The starting design was an 87-residue minibinder that laid two helices against a largely hydrophobic helical stretch of its target, the cyclopropane-fatty-acyl-phospholipid protein of Pelagibacter ubique.

The target sequence, possibly a single domain: MNLTNKIYSSYSKLALNSDTDSEQNFNYFDQELKKIDNLYEKKIIEIGYGKGFFLDWAKSSKLDIIGYEINEDFHKNAEQNHKVILGDGSNISKEVSDKFDLIILFDVIEHISKENLLNFFQNLNELLNKEGEILLRFPNGSSAAGLEYFNSDLTHFSFLNKRSLKMIAEINKLELVYYGNMQRVKKFKSLRGKLFGRMIYFFRDLIEYVYGNLYFGQKIPLDPNVVGVLKKN

The starting binder: GPEEEMLLKLLPKLIAAAARVLAKVIELFQQAIAALQTAERTGSDDDKDDADMKIDEFLAKLNQWGRLVRQISDVIYRLYQIWQAAN

Predicted structure:
Amino acid sequence: MNLTNKIYSSYSKLALNSDTDSEQNFNYFDQELKKIDNLYEKKIIEIGYGKGFFLDWAKSSKLDIIGYEINEDFHKNAEQNHKVILGDGSNISKEVSDKFDLIILFDVIEHISKENLLNFFQNLNELLNKEGEILLRFPNGSSAAGLEYFNSDLTHFSFLNKRSLKMIAEINKLELVYYGNMQRVKKFKSLRGKLFGRMIYFFRDLIEYVYGNLYFGQKIPLDPNVVGVLKKN
Amino acid sequence: GPEEEMLLKLLPKLIAAAARVLAKVIELFQQAIAALQTAERTGSDDDKDDADMKIDEFLAKLNQWGRLVRQISDVIYRLYQIWQAAN
């Protein structure tokens, strides 16, 4: 077993035993998925669903979704409540016969080596219907805060930004139609949270504006994680 | 040229305005913190409503200050572009 497989096995076991705030996850998905028009009409696949928080949200929202995962522990946990496929990750488009209007990738592409990214995106293109979209989230390769998160996980191999994502997408006949910071918390549970949370977001936006303007003459997202949307035309 | 001359006159005015607004931002932050501490101590809905209002006042003034800082940044970058084109 290589180091990556050992780390993944340890992470899945620890992740399944930890507590998380499902209300905040649902609030996040409500906001982030507003980027996708006519969501309730779409056939969806989530690749790398992990603990299944997005699957849970999609089920509660009565969306047409299946999950794909390579980790046996995550799969076993999810198959109780969700339609899921256990695969090996190398030939997803040959393992899944259906096509989809939306592919969801939360925290997946950074785990794929640079030499395998083109083939991975070719598989995604083959899974998409015409006009289909990919929504993905990953550590921000244009920010020091993104670098901190990227280097904190030994299974991370590809540190990407807007330009590199656009290049990979265009080689695979996909168009980058959205790129920006992941959605921030909008529903605070306390007045203290509202005050300090909104202060933090204000200063992040200010630093981002000044940094992008003075170095590049344009806005550059600087949050630790970014979201992109790719479209098949 | 005329654009450079205008920007050089505008920049000190923006900086002075930013300084004045920052003083108010600091004052409103202190008021918001005090109101929040009172609401946490008393737990009353009236004190929570007052704290929420003061937080909003602070954030509005902070946003005003932020717009001035962005304008200063825009002016500095434009002056830099003019200098680069001339040199």
């Amino acid at each position: 077993m290589n180091l990556t497989n050992k780390i993944y096995s340890s992470y899945s076991k620890l992740a399944l035993n930890s507590d998380t705030d499902s209300e905040q996850n649902f609030n996040y998905f409500d906001q982030e998925l507003k980027k996708i028009d006519n969501l309730y009409e779409k056939k969806i696949i989530e690749i790398g669903y992990g603990k299944g928080f997005f699957l849970d949200w999609a089920k509660s929202s009565k969306l047409d979704i299946i999950g794909y995962e390579i980790n046996e522990d995550f799969h076993k946990n999810a198959e109780q409540n969700h339609k899921v496929i256990l695969g090996d990750g190398s030939n997803i488009s040959k393992e899944v016969s259906d096509k989809f209007d939306l592919i969801i990738l939360f925290d997946v592409i950074e785990h794929i080596s640079k030499e395998n990214l083109l083939n991975f995106f070719q598989n995604l293109n083959e899974l998409l219907n015409k006009e289909g979209e990919i929504l993905l989230r990953f550590p921000n390769g244009s920010s020091a805060a993104g670098l901190e998160y990227f280097n904190s996980d030994l299974t991370h191999f590809s540190f990407l930004n807007k330009r590199s994502l656009k290049m990979i997408a265009e080689i695979n006949k996909l168009e980058l139609v959205y790129y920006g910071n992941m959605q921030r918390v909008k529903k605070f549970k306390s007045l203290r949270g509202k005050l300090f949370g909104r202060m933090i977001y204000f200063f992040r936006d200010l630093i981002e504006y000044v940094y992008g303007n003075l170095y590049f003459g344009q806005k550059i997202p600087l949050d630790p994680n970014v979201v992109g949307v790719l479209k098949k035309n | 040229g005329p654009e450079e001359e205008m920007l050089l006159k505008l920049l000190p005015k923006l900086i002075a305005a930013a300084a004045r607004v920052l003083a108010k931002v600091i004052e409103l932050f202190q008021q918001a913190i005090a109101a929040l501490q009172t609401a946490e101590r008393t737990g009353s809905d009236d004190d929570k409503d007052d704290a929420d209002m003061k937080i909003d006042e602070f954030l509005a003034k902070l946003n005003q200050w932020g717009r001035l800082v962005r304008q200063i940044s825009d002016v500095i970058y434009r002056l830099y572009q003019i200098w680069q084109a001339a040199n």

At one end, binder carboxylates paired with the target's R192 and K194. Through the middle, nonpolar side chains covered the target's L195, M199, F202 and L206, and at the far end, hydrogen bonds reached its Y209 and N213. All structures and binding changes here came from computation, not experiment. Each round mutated the incumbent, the best design up to that point.

Round 1 combined W65I and R70V on the binder's second helix, where W65 lay against the target's F202 and L206, and R70 against Y209. The prediction was that this variant would bind far worse than the incumbent. It could not be placed reliably on the target, perhaps because short, branched side chains lacked the reach of the originals.

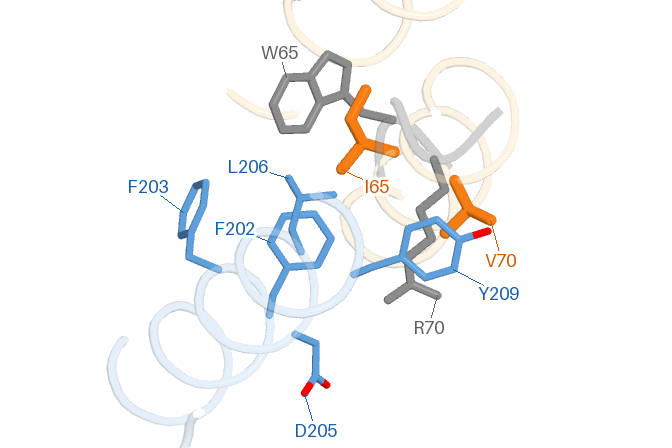
W65I and R70V overlaid on the earlier pose near target F202, L206 and Y209, with old side chains gray, new ones orange and target residues blue. In every panel, a dashed line is a polar contact in that particular model; the discussion ignores those that don't recur across predictions.

Round 2 paired W65M with G66L, at a glycine that only grazed the target's F202 and L206. Predicted binding was weaker than the incumbent's. L66 reached target F202, D205, L206 and Y209, but M65 let go of L206, binder S73 lost its backbone hydrogen bond to N213, and D74 stopped packing against Y209. The added bulk may have nudged the helix out of position.

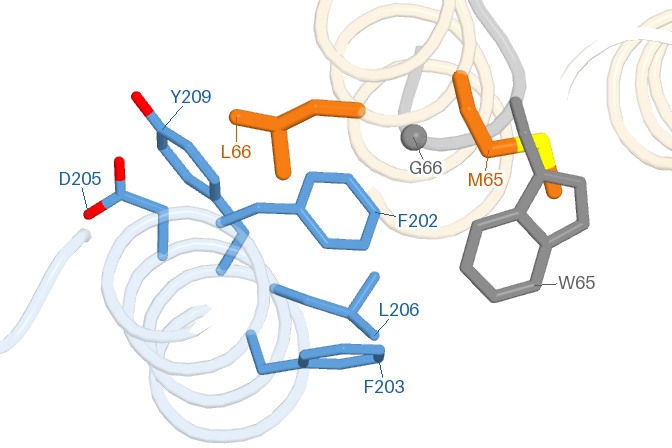
G66L and W65M beside target F202, D205, L206 and Y209.

Round 3 introduced L59K and S73D. L59 had rested on the target's R198, while S73 hydrogen-bonded to N213. What followed in the model was a large impairment of binding, with no dependable pose. A lysine facing arginine could have been repelled, and an aspartate may have been costly to desolvate.

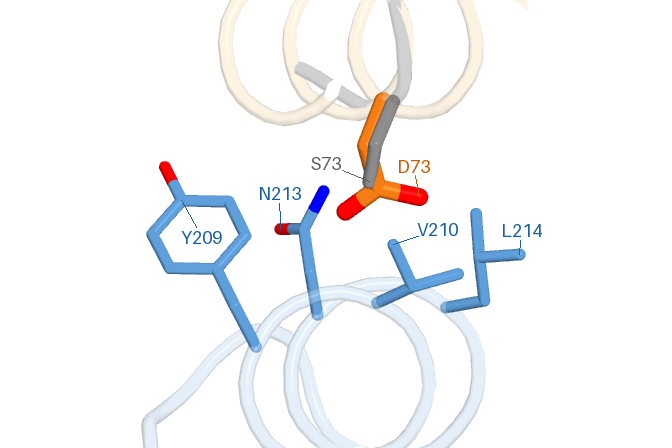
S73D superimposed on the earlier pose, with target Y209, V210, N213 and L214.

Round 4 made E40Q and K48M. E40, on the first helix, formed a salt bridge with the target's R192, and K48 merely brushed L191. In silico, affinity declined steeply, and no convincing complex emerged. Losing the charge opposite R192 was the likelier cause, although the two mutations were never separated.

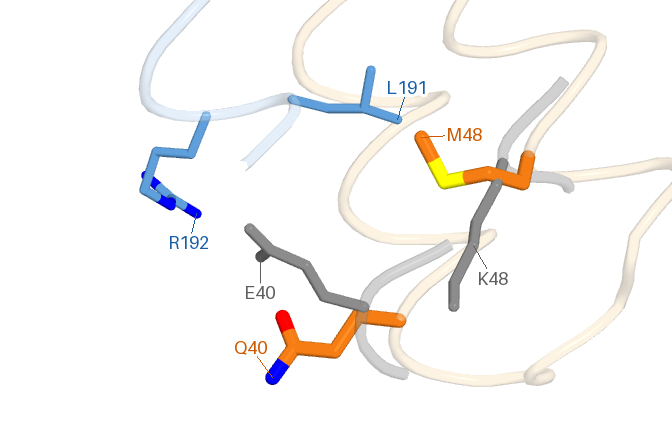
E40Q and K48M laid onto the earlier pose beside target L191 and R192.

Round 5 tried L36Y and N63F. L36 sat against the target's L191 and R192, whereas N63 hardly met F202. The computed effect on target engagement was a large reduction. The binding mode was left uncertain, and either ring might have been too large for the space.

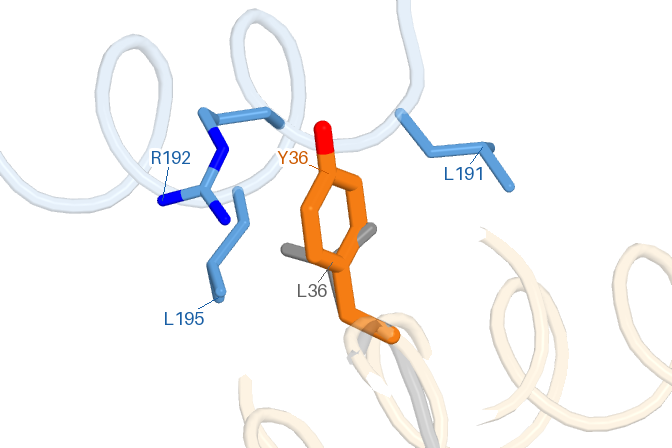
L36Y on the earlier pose, among target L191, R192 and L195.

Round 6 brought I55M and L62Q to the second helix, where I55 nestled among the target's L191, K194 and L195, and L62 touched F202. With both changes, the binder was expected to bind far worse. Yet both residues kept their partners, and binder K48 even gained packing against L191, so the contacts did not explain the result. A polar amide may simply have been a poor neighbor for phenylalanine.

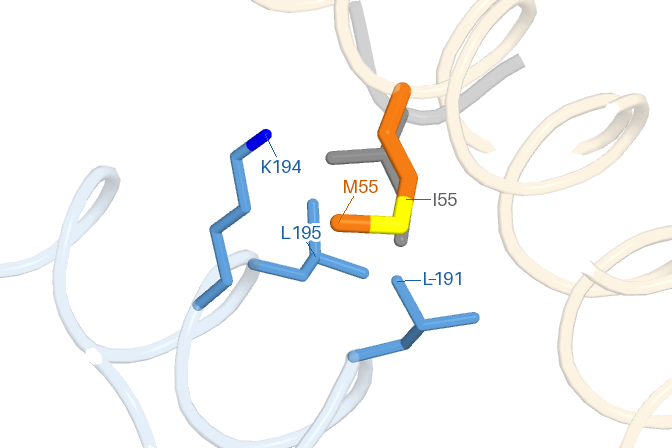
I55M with target L191, K194 and L195.

Round 7 joined F29R to Y77L. F29 leaned on the target's M199, and Y77 spread over N213, L214 and the loop residue G217. Modelled binding strength came out below the incumbent's. R29 scarcely reached M199 and L77 retained only N213. A charge beside that nonpolar methionine was plausibly part of the cost.

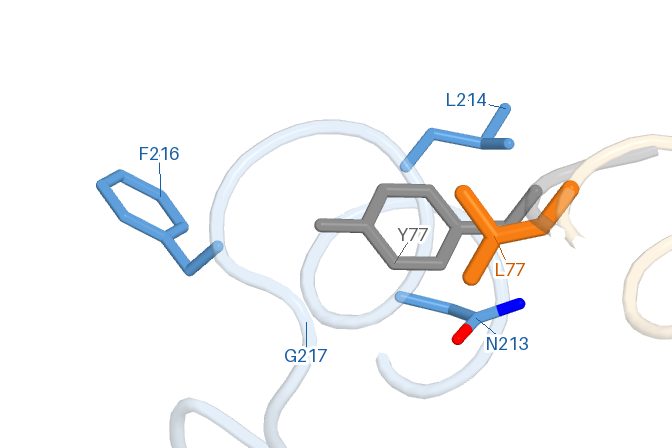
Y77L near target N213, L214, F216 and G217.

Round 8 returned to L36Y, opposite the target's L191 and R192, and added V69F, at a valine that contacted L206. The predicted consequence was severely impaired binding, without a trustworthy pose. Both tyrosine variants had now fared alike, which suggested crowding at position 36, though each also carried a new phenylalanine.

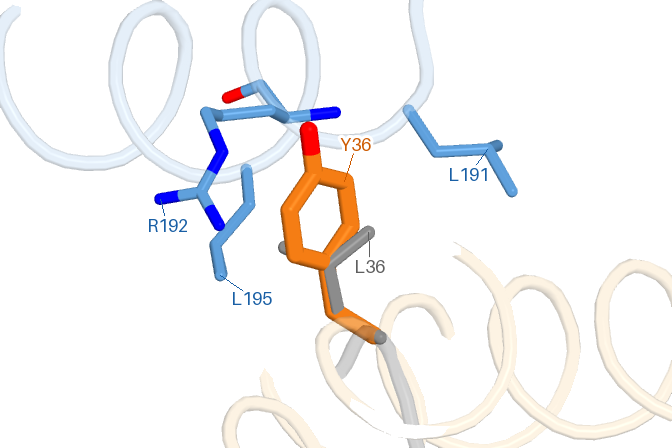
L36Y mapped onto the earlier pose next to target L191, R192 and L195.

Round 9 made F29Q and N63I, replacing the ring on the target's M199 and the asparagine at the edge of F202. Computed affinity fell far below the incumbent's. There was no reliable structure to inspect, but glutamine would presumably have covered methionine poorly.

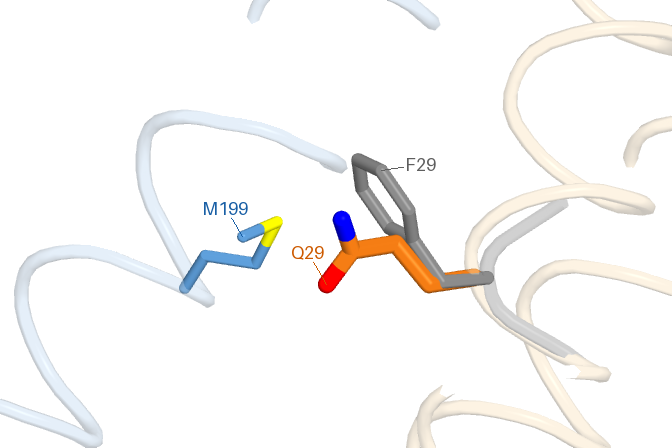
F29Q overlaid on the earlier pose, facing target M199.

Round 10 exchanged two aspartates through D52W and D74L. D52 touched the target's L191 and paired with K194, while D74 lay on Y209 and hydrogen-bonded to it and N213. Target engagement was reduced in the model. W52 packed against S190, L191 and K194, and binder F29 and A51 picked up L195 and L191, respectively. However, the salt bridge vanished, L74 merely rested on N213, and S73 lost its backbone hydrogen bond. Extra packing apparently did not repay the polar losses.

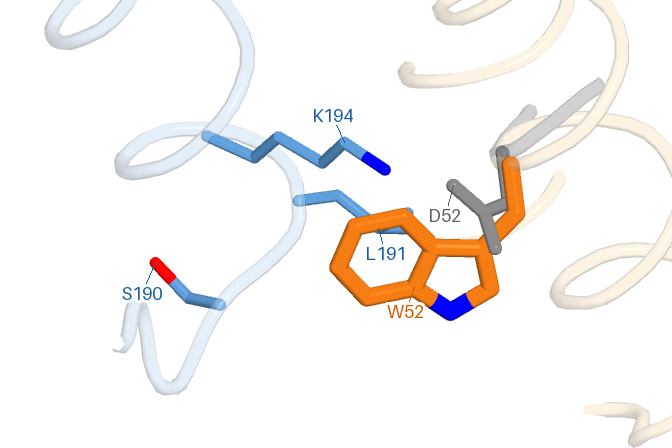
D52W alongside target S190, L191 and K194.

Round 11 combined Y77W, over the target's N213, L214 and G217, with A86S, at a residue lacking any steady target contact. So altered, the binder was predicted to bind much worse, and its placement became uncertain. The larger indole may have fitted badly against the loop, though serine could also have weakened the binder's helix.

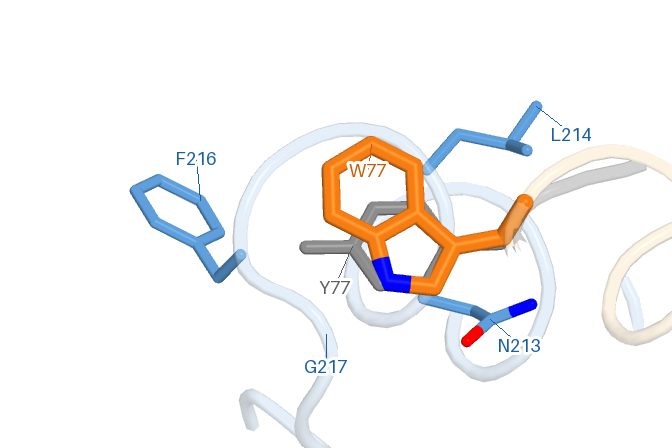
Y77W superimposed on the earlier pose by target N213, L214, F216 and G217.

Round 12 placed K13R and Q37D on the first helix, where neither original residue consistently touched the target. Predicted binding was stronger than the incumbent's, and both mutations were carried forward. R13 still made no steady contact, but D37 formed a salt bridge with the target's R192. Binder E40 now also packed against that arginine, and F29 reached F196. A second carboxylate on R192 was the natural explanation, although R13 might have contributed indirectly.

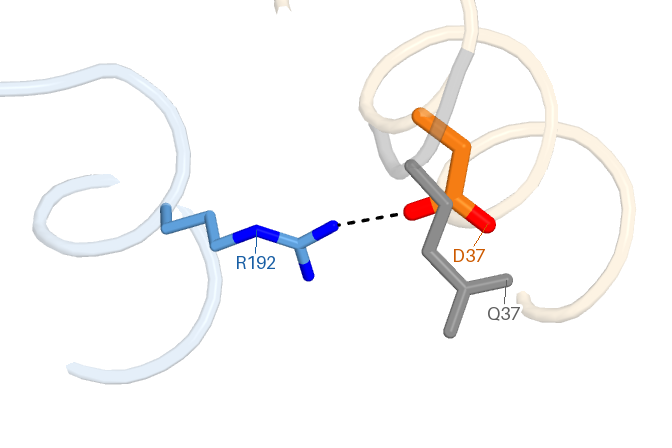
Q37D and target R192.

Round 13 applied E40W and D52Q to the new incumbent. E40 had been paired with the target's R192, and D52 with K194 while also touching L191. A large loss of modelled binding followed, and no pose could be trusted. Neutralizing both acids probably removed much of the attraction to this basic patch, even with D37 present.

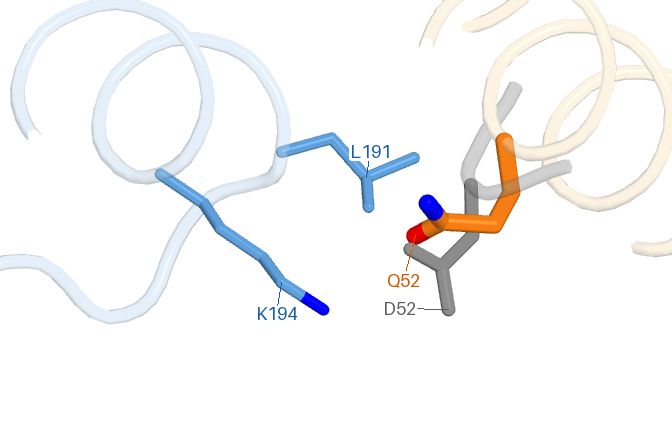
D52Q with target L191 and K194.

Round 14 made I33L and Y77K. I33 skimmed the target's R192, L195 and F196, and Y77 still covered N213, L214 and G217. In silico, affinity improved, and this variant became the incumbent. L33 remained a glancing contact and K77 touched only N213, but binder F29 and L36 both gained L195, while E40 kept its salt bridge and lost its packing on R192. Leucine may have let the first helix settle more snugly. The tyrosine's wider footprint was evidently dispensable here, which cast suspicion on F29R in round 7.

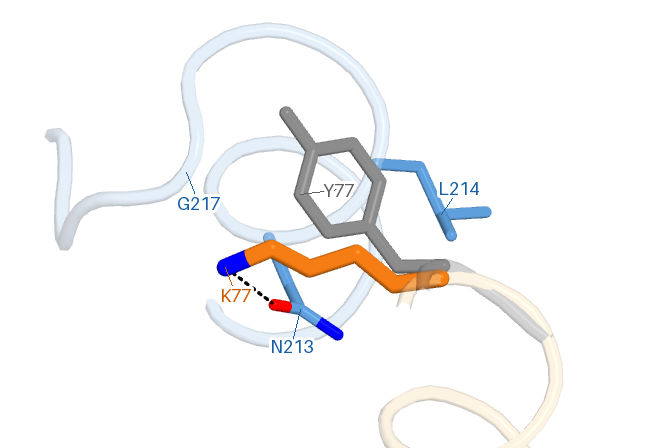
Y77K beside target N213, L214 and G217.

Round 15 introduced E40P, at a salt-bridge partner of the target's R192, and A51G, at an alanine lightly touching L191. Predicted engagement dropped sharply relative to the incumbent, and the variant found no well-defined position. Besides the lost charge, proline and glycine both tend to destabilize helices, so the fold itself may have suffered.

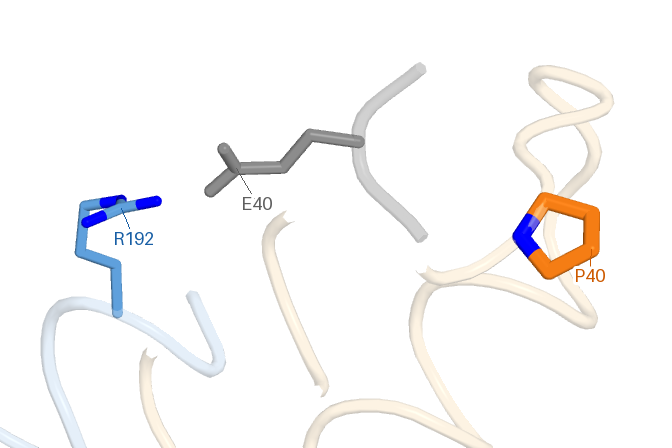
E40P laid onto the earlier pose near target R192.

Round 16 tested F29V and D37A. By then F29 spanned the target's L195, F196 and M199, and D37 paired with R192. With these mutations, the binder was expected to bind far worse than the incumbent. Neither new residue held a steady contact. Binder K77 gained packing and a hydrogen bond to the backbone of G217, but S73 lost its hydrogen bonds to N213. Shortening both side chains probably loosened the first helix's hold and shifted the binder.

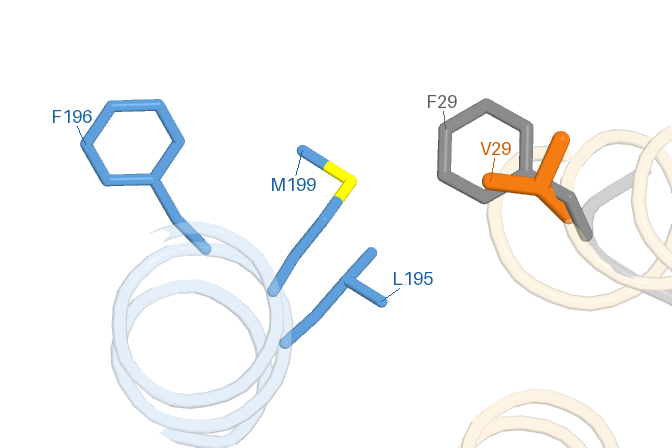
F29V opposite target L195, F196 and M199.

The best design overall was the round 14 incumbent, carrying K13R, I33L, Q37D and Y77K. It had a confidently modelled interface and was predicted to bind far better than the start.

Its sequence: GPEEEMLLKLLPRLIAAAARVLAKVIELFQQALAALDTAERTGSDDDKDDADMKIDEFLAKLNQWGRLVRQISDVIKRLYQIWQAAN

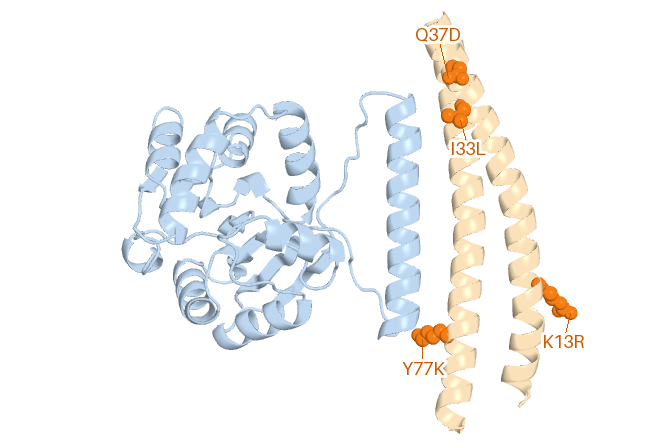
The whole final complex, with the target pale blue, the binder pale orange and side chains that differ from the start as orange spheres.

Against this target, the predictions favored a hydrophobic center held between polar ends. At the basic end, they favored acids at binder positions 37 and 40 for the target's R192, and at 52 for K194, alongside the untested D56. The nonpolar surface from L191 to L206 was best served by binder aromatics F29 and W65, with the untested F58, and aliphatic L36, I55, L59, L62 and V69. At the other end, the preferred designs kept R70, S73 and D74 against the target's Y209 and N213, and accepted lysine at 77 together with leucine at 33. Because every mutation came paired, these individual assignments remained inferences. The predictions argued against removing the interface acids, shrinking the central side chains or making them polar, adding bulk at 36, 66, 69 or 77, and putting proline or glycine into the helices. Extra packing was not rewarded when it came at the expense of salt bridges or hydrogen bonds.